The target was a helix-turn-helix transcriptional regulator from Deinococci: MTHADDPSRTDPKGNGGKPEQKRVDQDKPLYVISVAAELVDMHPQTLRLYERKGLIEPSRSAGKTRLYSQRNIEQLREIRRLTQELGVNLAGVEEIIRLRQRLDELQSNMEGRISTLQSQLSDHMADLWQRMLPAPEDSEPEEE

The starting antibody Fv (chains H: and L:, target residues unprefixed, each chain numbered sequentially) was: VH: EVTLKESGPALVKPTQTLTLTCTFSGFSLSDSGDIFGWIRQPPGKALEWLANIILPDYESYNPSLKNRLTISKDTSKNQVVLTMTNMDPVDTATYYCARIDVSLRIVWGQGTMVTVSS VL: DIQMTQSPSSLSASVGDRVTITCLASEDIDDYLAWYQQKPGKAPKLLIYAADDLESGVPSRFSGSGSGTDYTLTISSLQPEDFATYYCQQLFSGPYTFGGGTKVEIK

Co-folded model of the target and the binder:
């Protein structure tokens, strides 16, 4: 770990500008397997193994080549951290990732429920507002 | 169209450091995710990959030569630079720069012959 | 490192012949393979990328095939301008190694 304090993500010097703060759509496919493997310090066959186990889902280009997104890179870095730094075996990594997916689904469901309730409240308030307006007995609409 | 041109000395003495520059045209190195690399070919021999660099500034080297190589890029000049230390006559070769895109398509420079002799 | 074993190292053929060149990778390279043509004194010219995709401007008599570890370059009807040395390269895992080359000569 002689270079743990010198990350490969250091922005290029001499490019005449500041580092980009928001570089990449997290899901945009950017990297072929050889590049992705280098970025995460893994062998490309390991990335294929993780794909087969469902731990990552790269996309395919129109030309059939796997392309990895920045989200895939971060997922791979987390797997490396769990296996190499924390000593979690691959079966444990699979379960941790499954649990995080369940947590994300639960959070998404809760956000959806909140959004639905907000919409229903908005509709109810609009309906109450409509009922409070004076309306003629006949079918003529109320002016202003 | 993308083109690449290598520049550097044609003759280097043993133990000296070689510096080669690859200048790109028709393509900007800024924000590129492509692989930029160097390859050499000794006279009459097979091609050998030396080093590559990827945005954001990720470098990789042929393990047999790792201690002698440094690759960098200068985006303001649209250049990729290779430095190779402790040159020896066995390092006499044509040196090429190359760009590999996400479709695995490779563009080569025309090459520069470097001779290492006293 | 992934070793690329290219065969034959040389061959002699006549104009109109079908020529087949083989590259064997020491491990599965997932179609991350390129084929090049090189004439003396010139840089290699890309013929095939991603194992079977023909580069723009390359004649259709050139084709690539294979998968896994076994890859083949085929020239369906050899032309006078095709006498050159051919190389394969894997782009799957660094260092991105090359085959030893196949010299195609006129008979």
């Amino acid at each position: 770990m002689t270079h743990a304090d010198d990350p490969s993500r250091t922005d290029p010097k001499g490019n005449g500008g500041k580092p980009e703060q928001k570089r990449v759509d997290q899901d945009k496919p950017l990297y072929v397997i050889s590049v992705a493997a280098e970025l995460v310090d893994m062998h490309p066959q390991t990335l294929r193994l993780y794909e087969r186990k469902g731990l990552i889902e790269p996309s395919r280009s129109a030309g059939k080549t796997r392309l990895y997104s920045q989200r895939n890179i971060e997922q791979l870095r987390e797997i490396r951290r769990l296996t190499q730094e924390l000593g979690v075996n691959l079966a444990g990594v699979e379960e941790i990732i499954r649990l995080r997916q369940r947590l994300d689904e639960l959070q998404s469901n809760m956000e959806g429920r909140i959004s639905t309730l907000q919409s229903q409240l908005s509709d109810h308030m609009a309906d109450l507002w409509q009922r409070m307006l004076p309306a003629p007995e006949d079918s003529e609409p109320e002016e202003e | 169209e993308v083109t690449l041109k290598e520049s550097g000395p044609a003759l280097v003495k043993p133990t000296q450091t070689l510096t080669l520059t690859c200048t790109f045209s028709g393509f900007s190195l800024s924000d590129s995710g492509d692989i930029f690399g160097w390859i050499r070919q000794p006279p009459g021999k097979a091609l050998e990959w030396l080093a590559n660099i990827i945005l954001p500034d990720y470098e990789s080297y042929n393990p047999s030569l790792k201690n002698r190589l440094t690759i960098s890029k200068d985006t303001s000049k649209n250049q990729v630079v290779l430095t190779m230390t402790n040159m020896d006559p066995v390092d006499t070769a044509t040196y090429y720069c190359a760009r590999i895109d996400v479709s695995l398509r490779i563009v080569w420079g025309q090459g520069t012959m470097v001779t290492v002799s006293s | 490192d992934i070793q690329m074993t290219q065969s034959p190292s040389s061959l002699s053929a006549s104009v109109g012949d079908r020529v087949t060149i083989t590259c064997l990778a020491s491990e599965d390279i997932d179609d991350y393979l390129a084929w090049y043509q090189q004439k003396p004194g010139k840089a290699p010219k890309l013929l095939i990328y991603a194992a079977d995709d023909l580069e723009s401007g390359v004649p259709s008599r050139f084709s690539g095939s294979g998968s896994g570890t076994d890859y083949t370059l085929t020239i369906s009807s050899l032309q006078p301008e095709d006498f050159a040395t051919y190389y394969c390269q894997q782009l799957f895992s660094g260092p991105y190694t090359f085959g030893g080359g196949t010299k195609v000569e006129i008979k």

All structures and changes in binding were computed predictions, not measurements.

## Mutant 1: CDR-L2

The substitution L:p.Asp52Glu lengthened a side chain that formed a salt bridge with the target's Lys64. Its predicted effect on binding was neutral. L:Glu52 found no lasting partner, suggesting that the bridge mattered little. The starting design remained the incumbent, the best so far and the parent of each mutant until displaced.

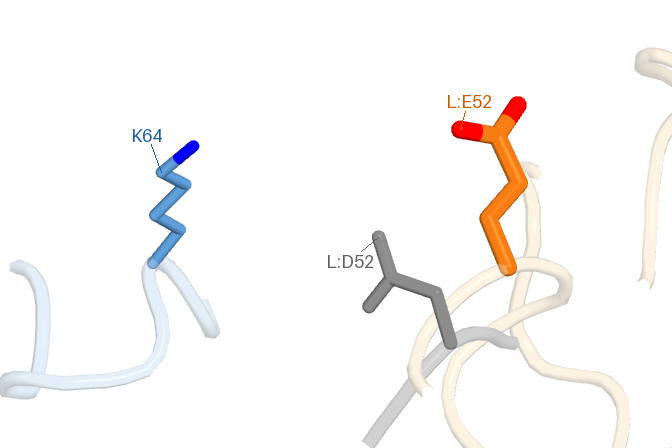
L:p.Asp52Glu is shown near Lys64, with the old side chain gray, the new one orange and target residues blue. In every panel, a dashed line is a polar contact in that particular model; the text goes by what most predictions agree on, which may be fewer bonds.

## Mutant 2: CDR-H2 and L3

H:p.Ile54Trp/L:p.Phe92Leu/L:p.Tyr96Ser altered residues that touched, respectively, Val35 and Glu38; Ile33, Pro44, Gln45 and Arg48; and Ser34. The predicted grip loosened greatly. No reliable pose emerged, perhaps because two aromatic rings were lost or the tryptophan was too bulky.

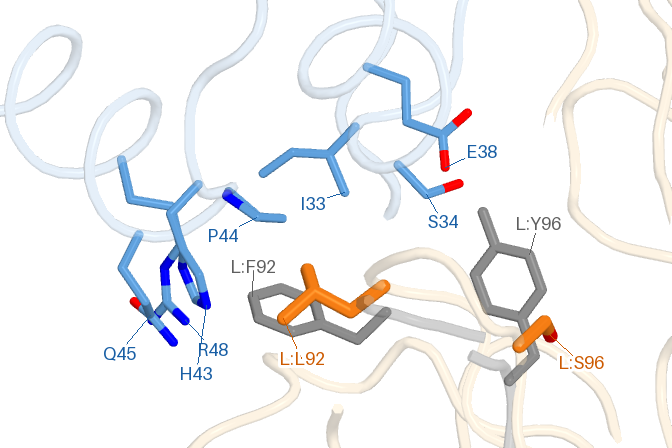
L:p.Phe92Leu/L:p.Tyr96Ser is shown with Ile33, Ser34, Pro44, Gln45 and Arg48.

## Mutant 3: CDR-H1 and L3

Before H:p.Ile35Phe/L:p.Leu91Arg/L:p.Tyr96Trp, H:Ile35 lay against Val35, while Ser34 met L:Tyr96 and hydrogen-bonded to the L:Leu91 backbone. Taking on these substitutions improved predicted binding, and the mutant became the incumbent.

In a shifted pose, H:Phe35 still touched Val35, L:Arg91 only grazed Ile33 and Ser34, and L:Trp96 hydrogen-bonded to Ser34. H:Tyr58 reached Val35, and both it and H:Ser60 gained hydrogen bonds to Glu38. These bonds plausibly helped, though no substitution could be credited alone.

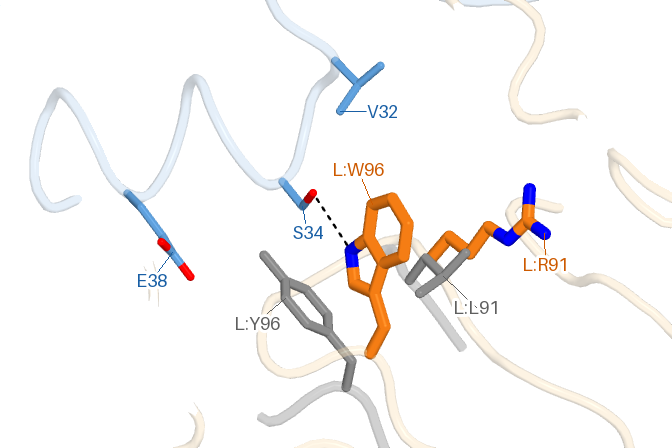
L:p.Leu91Arg/L:p.Tyr96Trp is shown with Val32, Ser34 and Glu38.

## Mutant 4: CDR-L1

L:p.Tyr32Phe removed the hydroxyl from a residue that rested on Ile33 and hydrogen-bonded to Arg66. The computed verdict was strongly unfavorable. The binder could no longer be placed with confidence, suggesting that the hydroxyl helped anchor it.

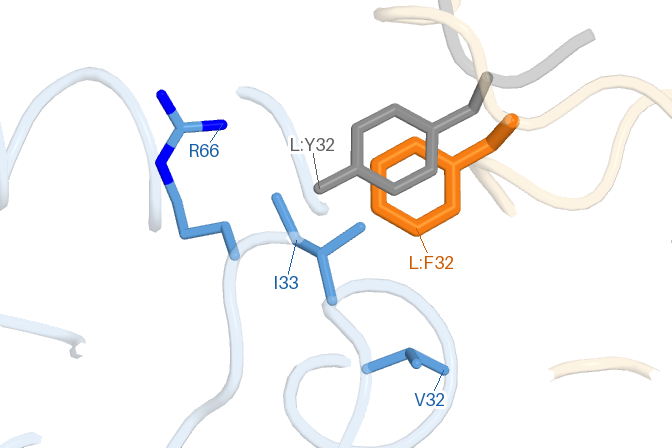
L:p.Tyr32Phe is shown with Val32, Ile33 and Arg66.

## Mutant 5: CDR-H3 and L3

The binder was altered by H:p.Leu104Ile/L:p.Arg91Pro/L:p.Trp96Phe. H:Leu104 had touched Val32 and Thr65, L:Arg91 had grazed Ile33 and Ser34, and L:Trp96 had bonded to Ser34. The modelled grip weakened sharply.

The pose moved, H:Ile104 kept only Val32, and H:Tyr58 left Val35. The L:Pro91 backbone bonded to Ser34, but L:Phe96, whose ring lacks a hydrogen-bond donor, merely leaned on it. Poorer packing and the missing donor may both have contributed.

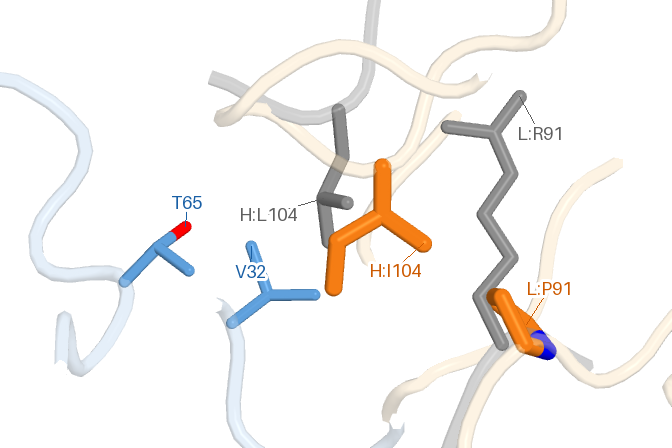
H:p.Leu104Ile/L:p.Arg91Pro is shown with Val32 and Thr65.

## Mutant 6: CDR-L1

L:p.Glu27Asp shortened a side chain that hydrogen-bonded to His43. The predicted result was a loss of binding. L:Asp27 held no stable contact, the pose shifted, and H:Tyr58 lost Val35. With charge unchanged, reach probably mattered.

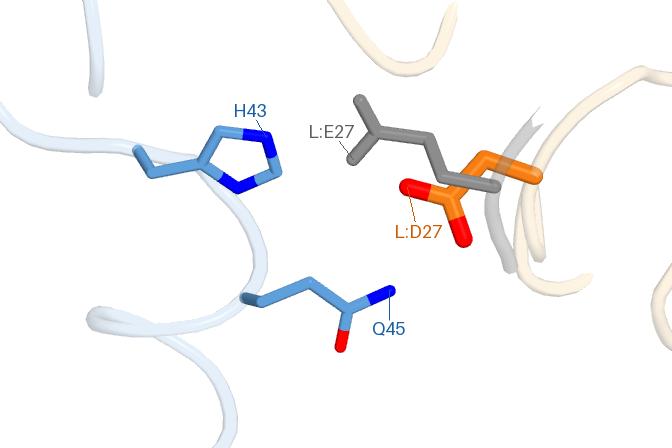
L:p.Glu27Asp is shown with His43 and Gln45.

## Mutant 7: CDR-H3, L2 and L3

H:p.Val102Arg/L:p.Asp53Asn/L:p.Trp96Tyr replaced residues that, respectively, lay against Leu67, brushed Lys64 and hydrogen-bonded to Ser34. The prediction was favorable, and this mutant became the incumbent.

H:Arg102 bonded to the Pro29 backbone and lay along Leu30, despite the nearby positive charge of Lys28. L:Asn53 skimmed Gly63, and L:Tyr96 kept a bond to Ser34. Arginine's long reach offered a likely explanation, although it was not isolated here.

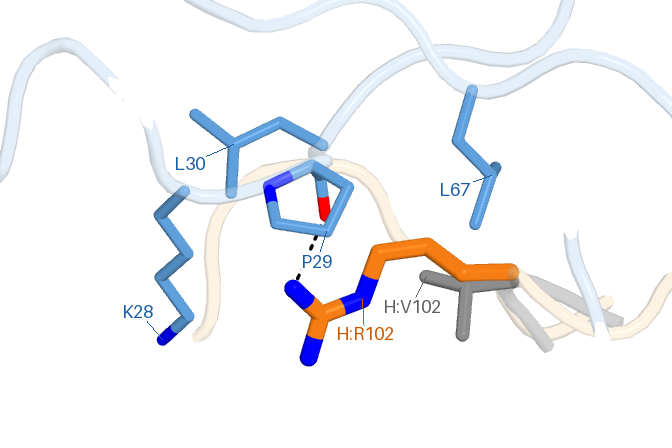
H:p.Val102Arg is shown with Lys28, Pro29, Leu30 and Leu67, the old binder overlaid on the new pose.

## Mutant 8: CDR-H2, H3 and L1

H:p.Tyr58Glu/H:p.Leu104Val/L:p.Tyr32Met changed the respective partners of Glu38 and Leu39; Val32 and Thr65; and Ile33, Thr65 and the Arg66 backbone. The predicted hold became far weaker. No dependable pose was found. Possible causes included placing an acid beside Glu38 and losing both tyrosines' hydrogen bonds.

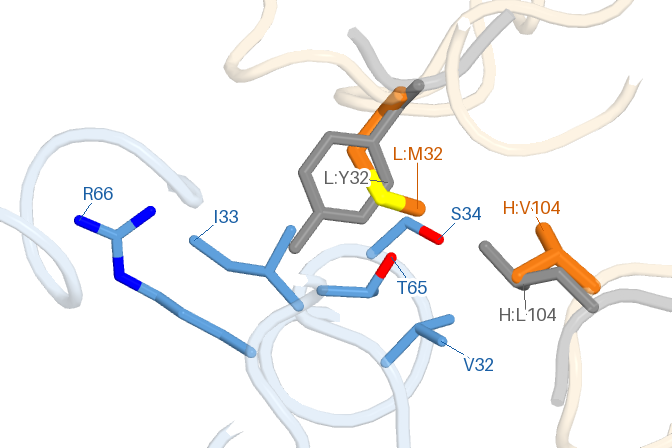
H:p.Leu104Val/L:p.Tyr32Met is shown with Val32, Ile33, Thr65 and Arg66.

## Mutant 9: CDR-H3, L2 and L3

Before H:p.Leu104Lys/L:p.Asn53His/L:p.Phe92Leu, H:Leu104 met Val32 and Thr65, L:Asn53 skimmed Gly63, and L:Phe92 covered Ile33, Pro44, Gln45 and Arg48. Adopting the set brought a large predicted loss of binding. The binder's placement became uncertain, perhaps because lysine brought charge against Val32 or leucine could not fill the ring's space.

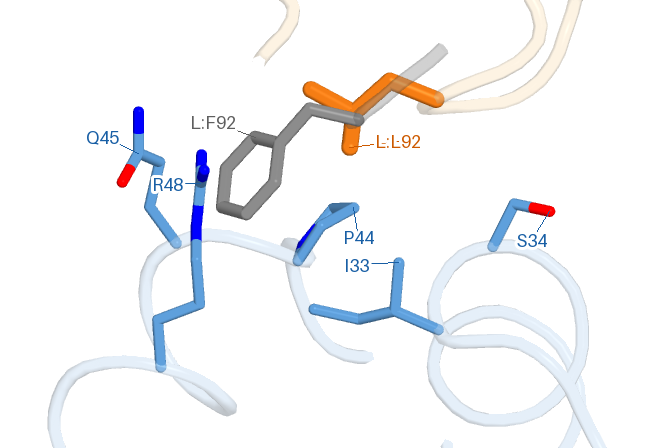
L:p.Phe92Leu is shown with Ile33, Pro44, Gln45 and Arg48.

## Mutant 10: CDR-L1 and L3

L:p.Asp28Arg/L:p.Asp30Thr/L:p.Tyr96Gly removed two acids and a partner of Ser34. Both aspartates had formed salt bridges with Arg48, and L:Asp30 also with Arg66. The computed effect was highly unfavorable. No trustworthy pose remained, plausibly reflecting repulsion from the target's arginines and a gap beside Ser34.

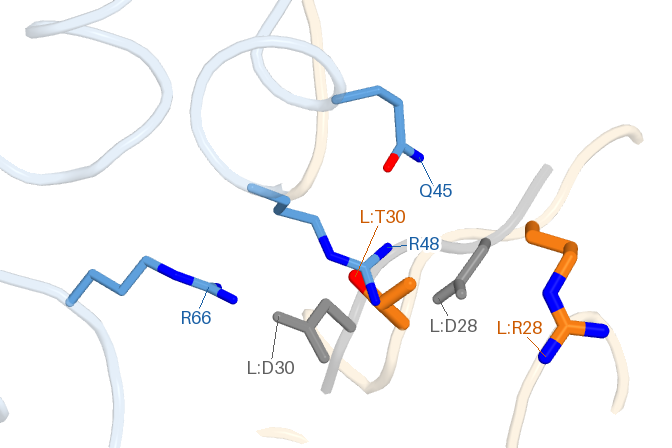
L:p.Asp28Arg/L:p.Asp30Thr is shown with Gln45, Arg48 and Arg66, the mutant overlaid on the earlier pose.

## Mutant 11: CDR-H2 and L1

H:p.Ile54Tyr/L:p.Asp28Tyr/L:p.Asp30Tyr altered a neighbor of Val35 and the same salt-bridging aspartates. The modelled grip slackened greatly. In a shifted pose, H:Tyr54 retained Val35, L:Tyr28 kept a backbone bond to Gln45, and L:Tyr30 lay against Gln45 and Arg48. Aromatic packing apparently could not replace charge pairing.

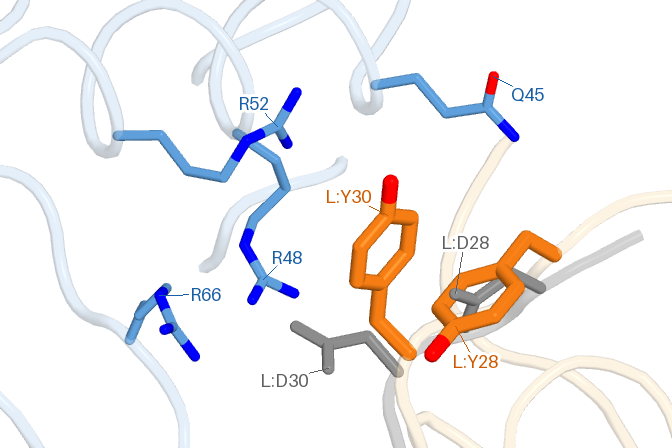
L:p.Asp28Tyr/L:p.Asp30Tyr is shown with Gln45, Arg48, Arg52 and Arg66.

## Mutant 12: CDR-H1, H3 and L3

H:p.Phe35Ile/H:p.Arg102Val/L:p.Arg91Leu restored three starting residues. In the incumbent, H:Phe35 had no consistent partner, H:Arg102 engaged Pro29 and Leu30, and L:Arg91 grazed Ser34. The expected result was weaker binding.

The pose shifted, H:Ile35 regained Val35, and the L:Leu91 backbone bonded to Ser34, but H:Val102 made only glancing contacts. Losing the arginine's interactions may have outweighed those gains.

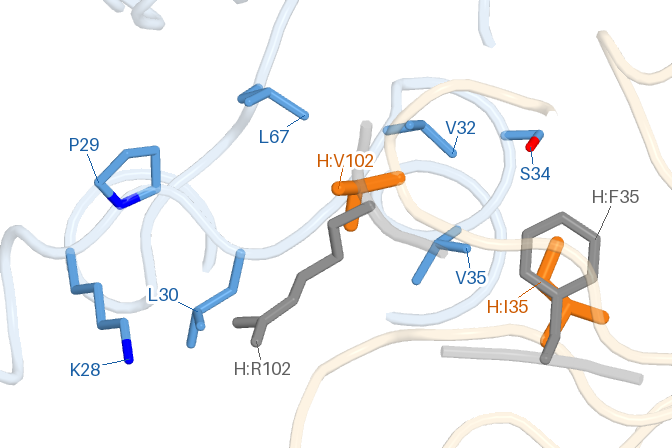
H:p.Phe35Ile/H:p.Arg102Val is shown with Pro29, Leu30, Val35 and Leu67.

## Mutant 13: CDR-H1, H2 and L3

H:p.Gly33Trp/H:p.Tyr58Met/L:p.Arg91His replaced residues that, respectively, brushed Leu30 and Tyr31, engaged Glu38 and Leu39, and grazed Ser34. The prediction was strongly unfavorable.

H:Trp33 rested on Leu30, and H:Met58 kept the packing but not the hydrogen bond to Glu38. As the pose moved, the L:His91 backbone bonded to Ser34 and L:Tyr32 to the Ile33 backbone, while L:Tyr96 lost its Ser34 bond. The lost bonds perhaps mattered more than the new ones.

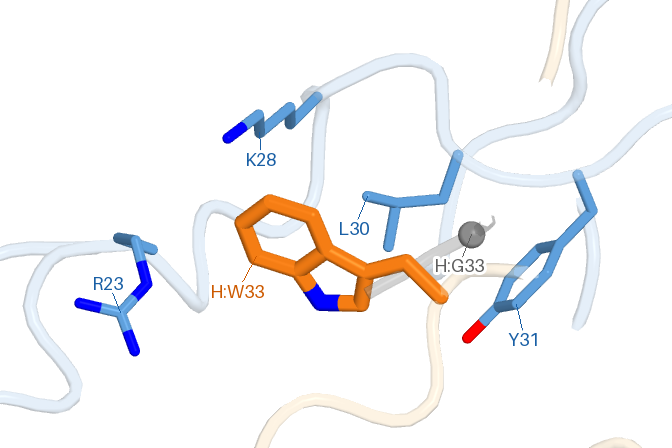
H:p.Gly33Trp is shown with Arg23, Lys28, Leu30 and Tyr31.

## Mutant 14: CDR-H2, L2 and L3

H:p.Tyr58Val/L:p.Asn53Asp/L:p.Ser93Gly changed the respective neighbors of Glu38 and Leu39, of Gly63, and of Pro44. The predicted grip became much looser.

H:Val58 still touched both partners, and H:Ile54 reached Glu38, but L:Asp53 lacked a stable contact and L:Gly93 scarcely met Pro44. Losing the tyrosine's bond to Glu38 was again a plausible contributor.

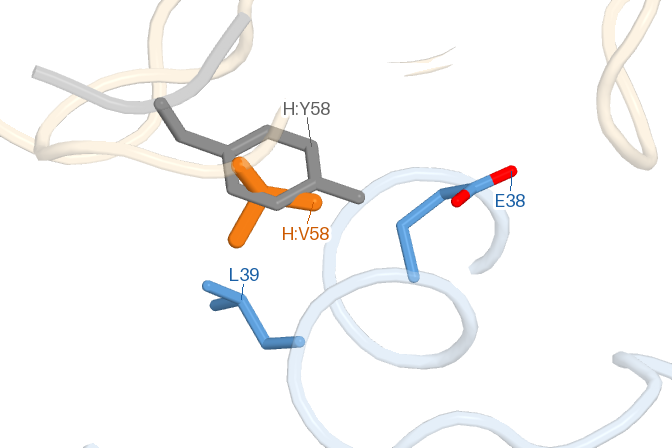
H:p.Tyr58Val is shown with Glu38 and Leu39.

## Mutant 15: CDR-L3

L:p.Gly94Lys added a side chain where glycine lightly touched Ser34 and Glu38. A large loss of binding was predicted. L:Lys94 pressed against Glu38 without a salt bridge, H:Leu104 lost Thr65, and L:Tyr32 lost its bond to the Arg66 backbone. The added bulk probably disturbed the wider fit.

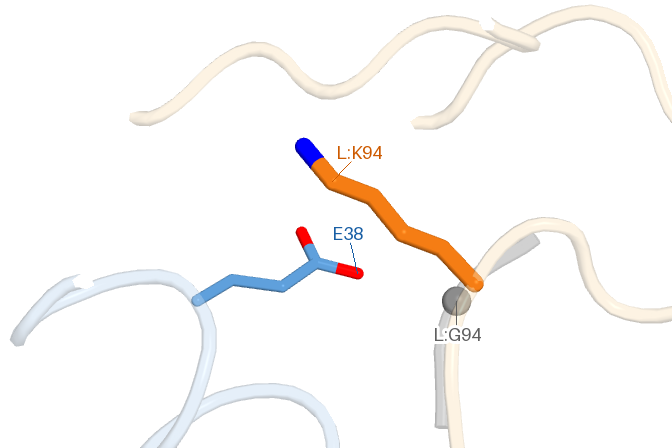
L:p.Gly94Lys is shown with Glu38, the old binder overlaid on the new pose.

## Mutant 16: CDR-H3

H:p.Arg102Tyr replaced the residue that bonded to the Pro29 backbone and lay along Leu30, near Lys28. The computed call was very unfavorable. H:Tyr102 touched only Leu67, suggesting that arginine's contacts were worth more than relief from charge repulsion.

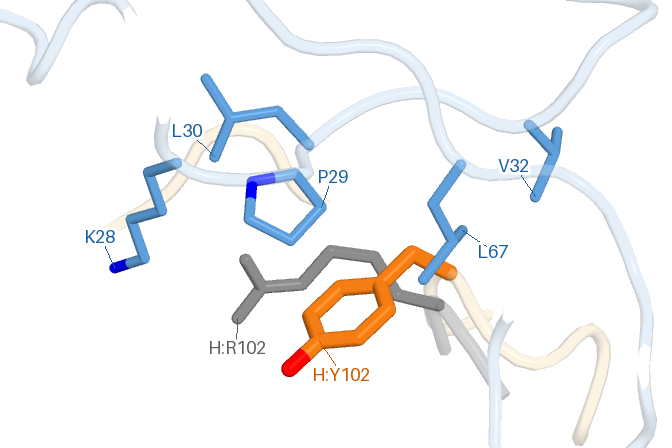
H:p.Arg102Tyr is shown with Lys28, Pro29, Leu30 and Leu67.

## Mutant 17: CDR-L3

L:p.Tyr96Trp enlarged a ring that both rested on and hydrogen-bonded to Ser34. The predicted grip tightened, making this mutant the incumbent. L:Trp96 preserved the bond, and L:Tyr32 gained a further hydrogen bond to Arg66, so the benefit may have been partly indirect.

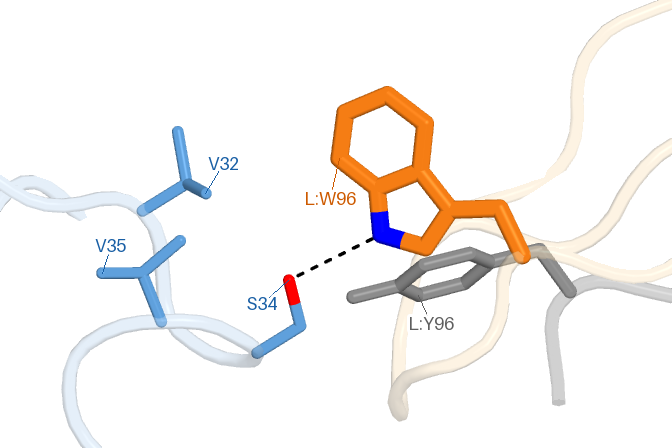
L:p.Tyr96Trp is shown with Val32, Ser34 and Val35.

## What the target wanted

Mutant 17 was the overall best, with a confidently modelled interface and far better predicted binding than the start. It carried H:p.Ile35Phe/H:p.Val102Arg/L:p.Asp53Asn/L:p.Leu91Arg/L:p.Tyr96Trp.

Its sequence was: VH: EVTLKESGPALVKPTQTLTLTCTFSGFSLSDSGDFFGWIRQPPGKALEWLANIILPDYESYNPSLKNRLTISKDTSKNQVVLTMTNMDPVDTATYYCARIDRSLRIVWGQGTMVTVSS VL: DIQMTQSPSSLSASVGDRVTITCLASEDIDDYLAWYQQKPGKAPKLLIYAADNLESGVPSRFSGSGSGTDYTLTISSLQPEDFATYYCQQRFSGPWTFGGGTKVEIK

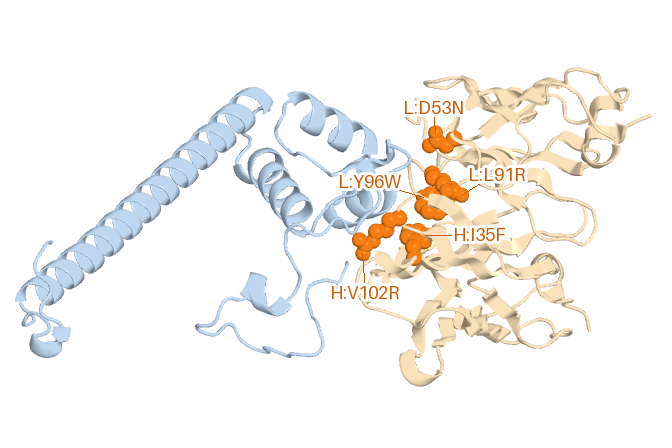
The final complex is shown with the target pale blue, the binder pale orange and side chains differing from the start as orange spheres.

The predictions favored side chains that placed hydrogen bonds precisely. Single substitutions supported L:Tyr32 against Ile33 and Arg66, L:Trp96 at Ser34, the longer acid L:Glu27 at His43, and H:Arg102 at the Pro29 backbone.

Less directly, combined substitutions favored the acids L:Asp28 and L:Asp30 opposite Arg48 and Arg66, and H:Tyr58 at Glu38. They also pointed to hydrophobic packing by H:Ile54 on Val35, H:Leu104 on Val32 and Thr65, and L:Phe92 around Ile33 and Pro44.

The predictions argued against removing the CDR-L1 acids, stripping hydrogen-bond donors from interface rings, shrinking L:Phe92, or putting a long side chain in place of L:Gly94.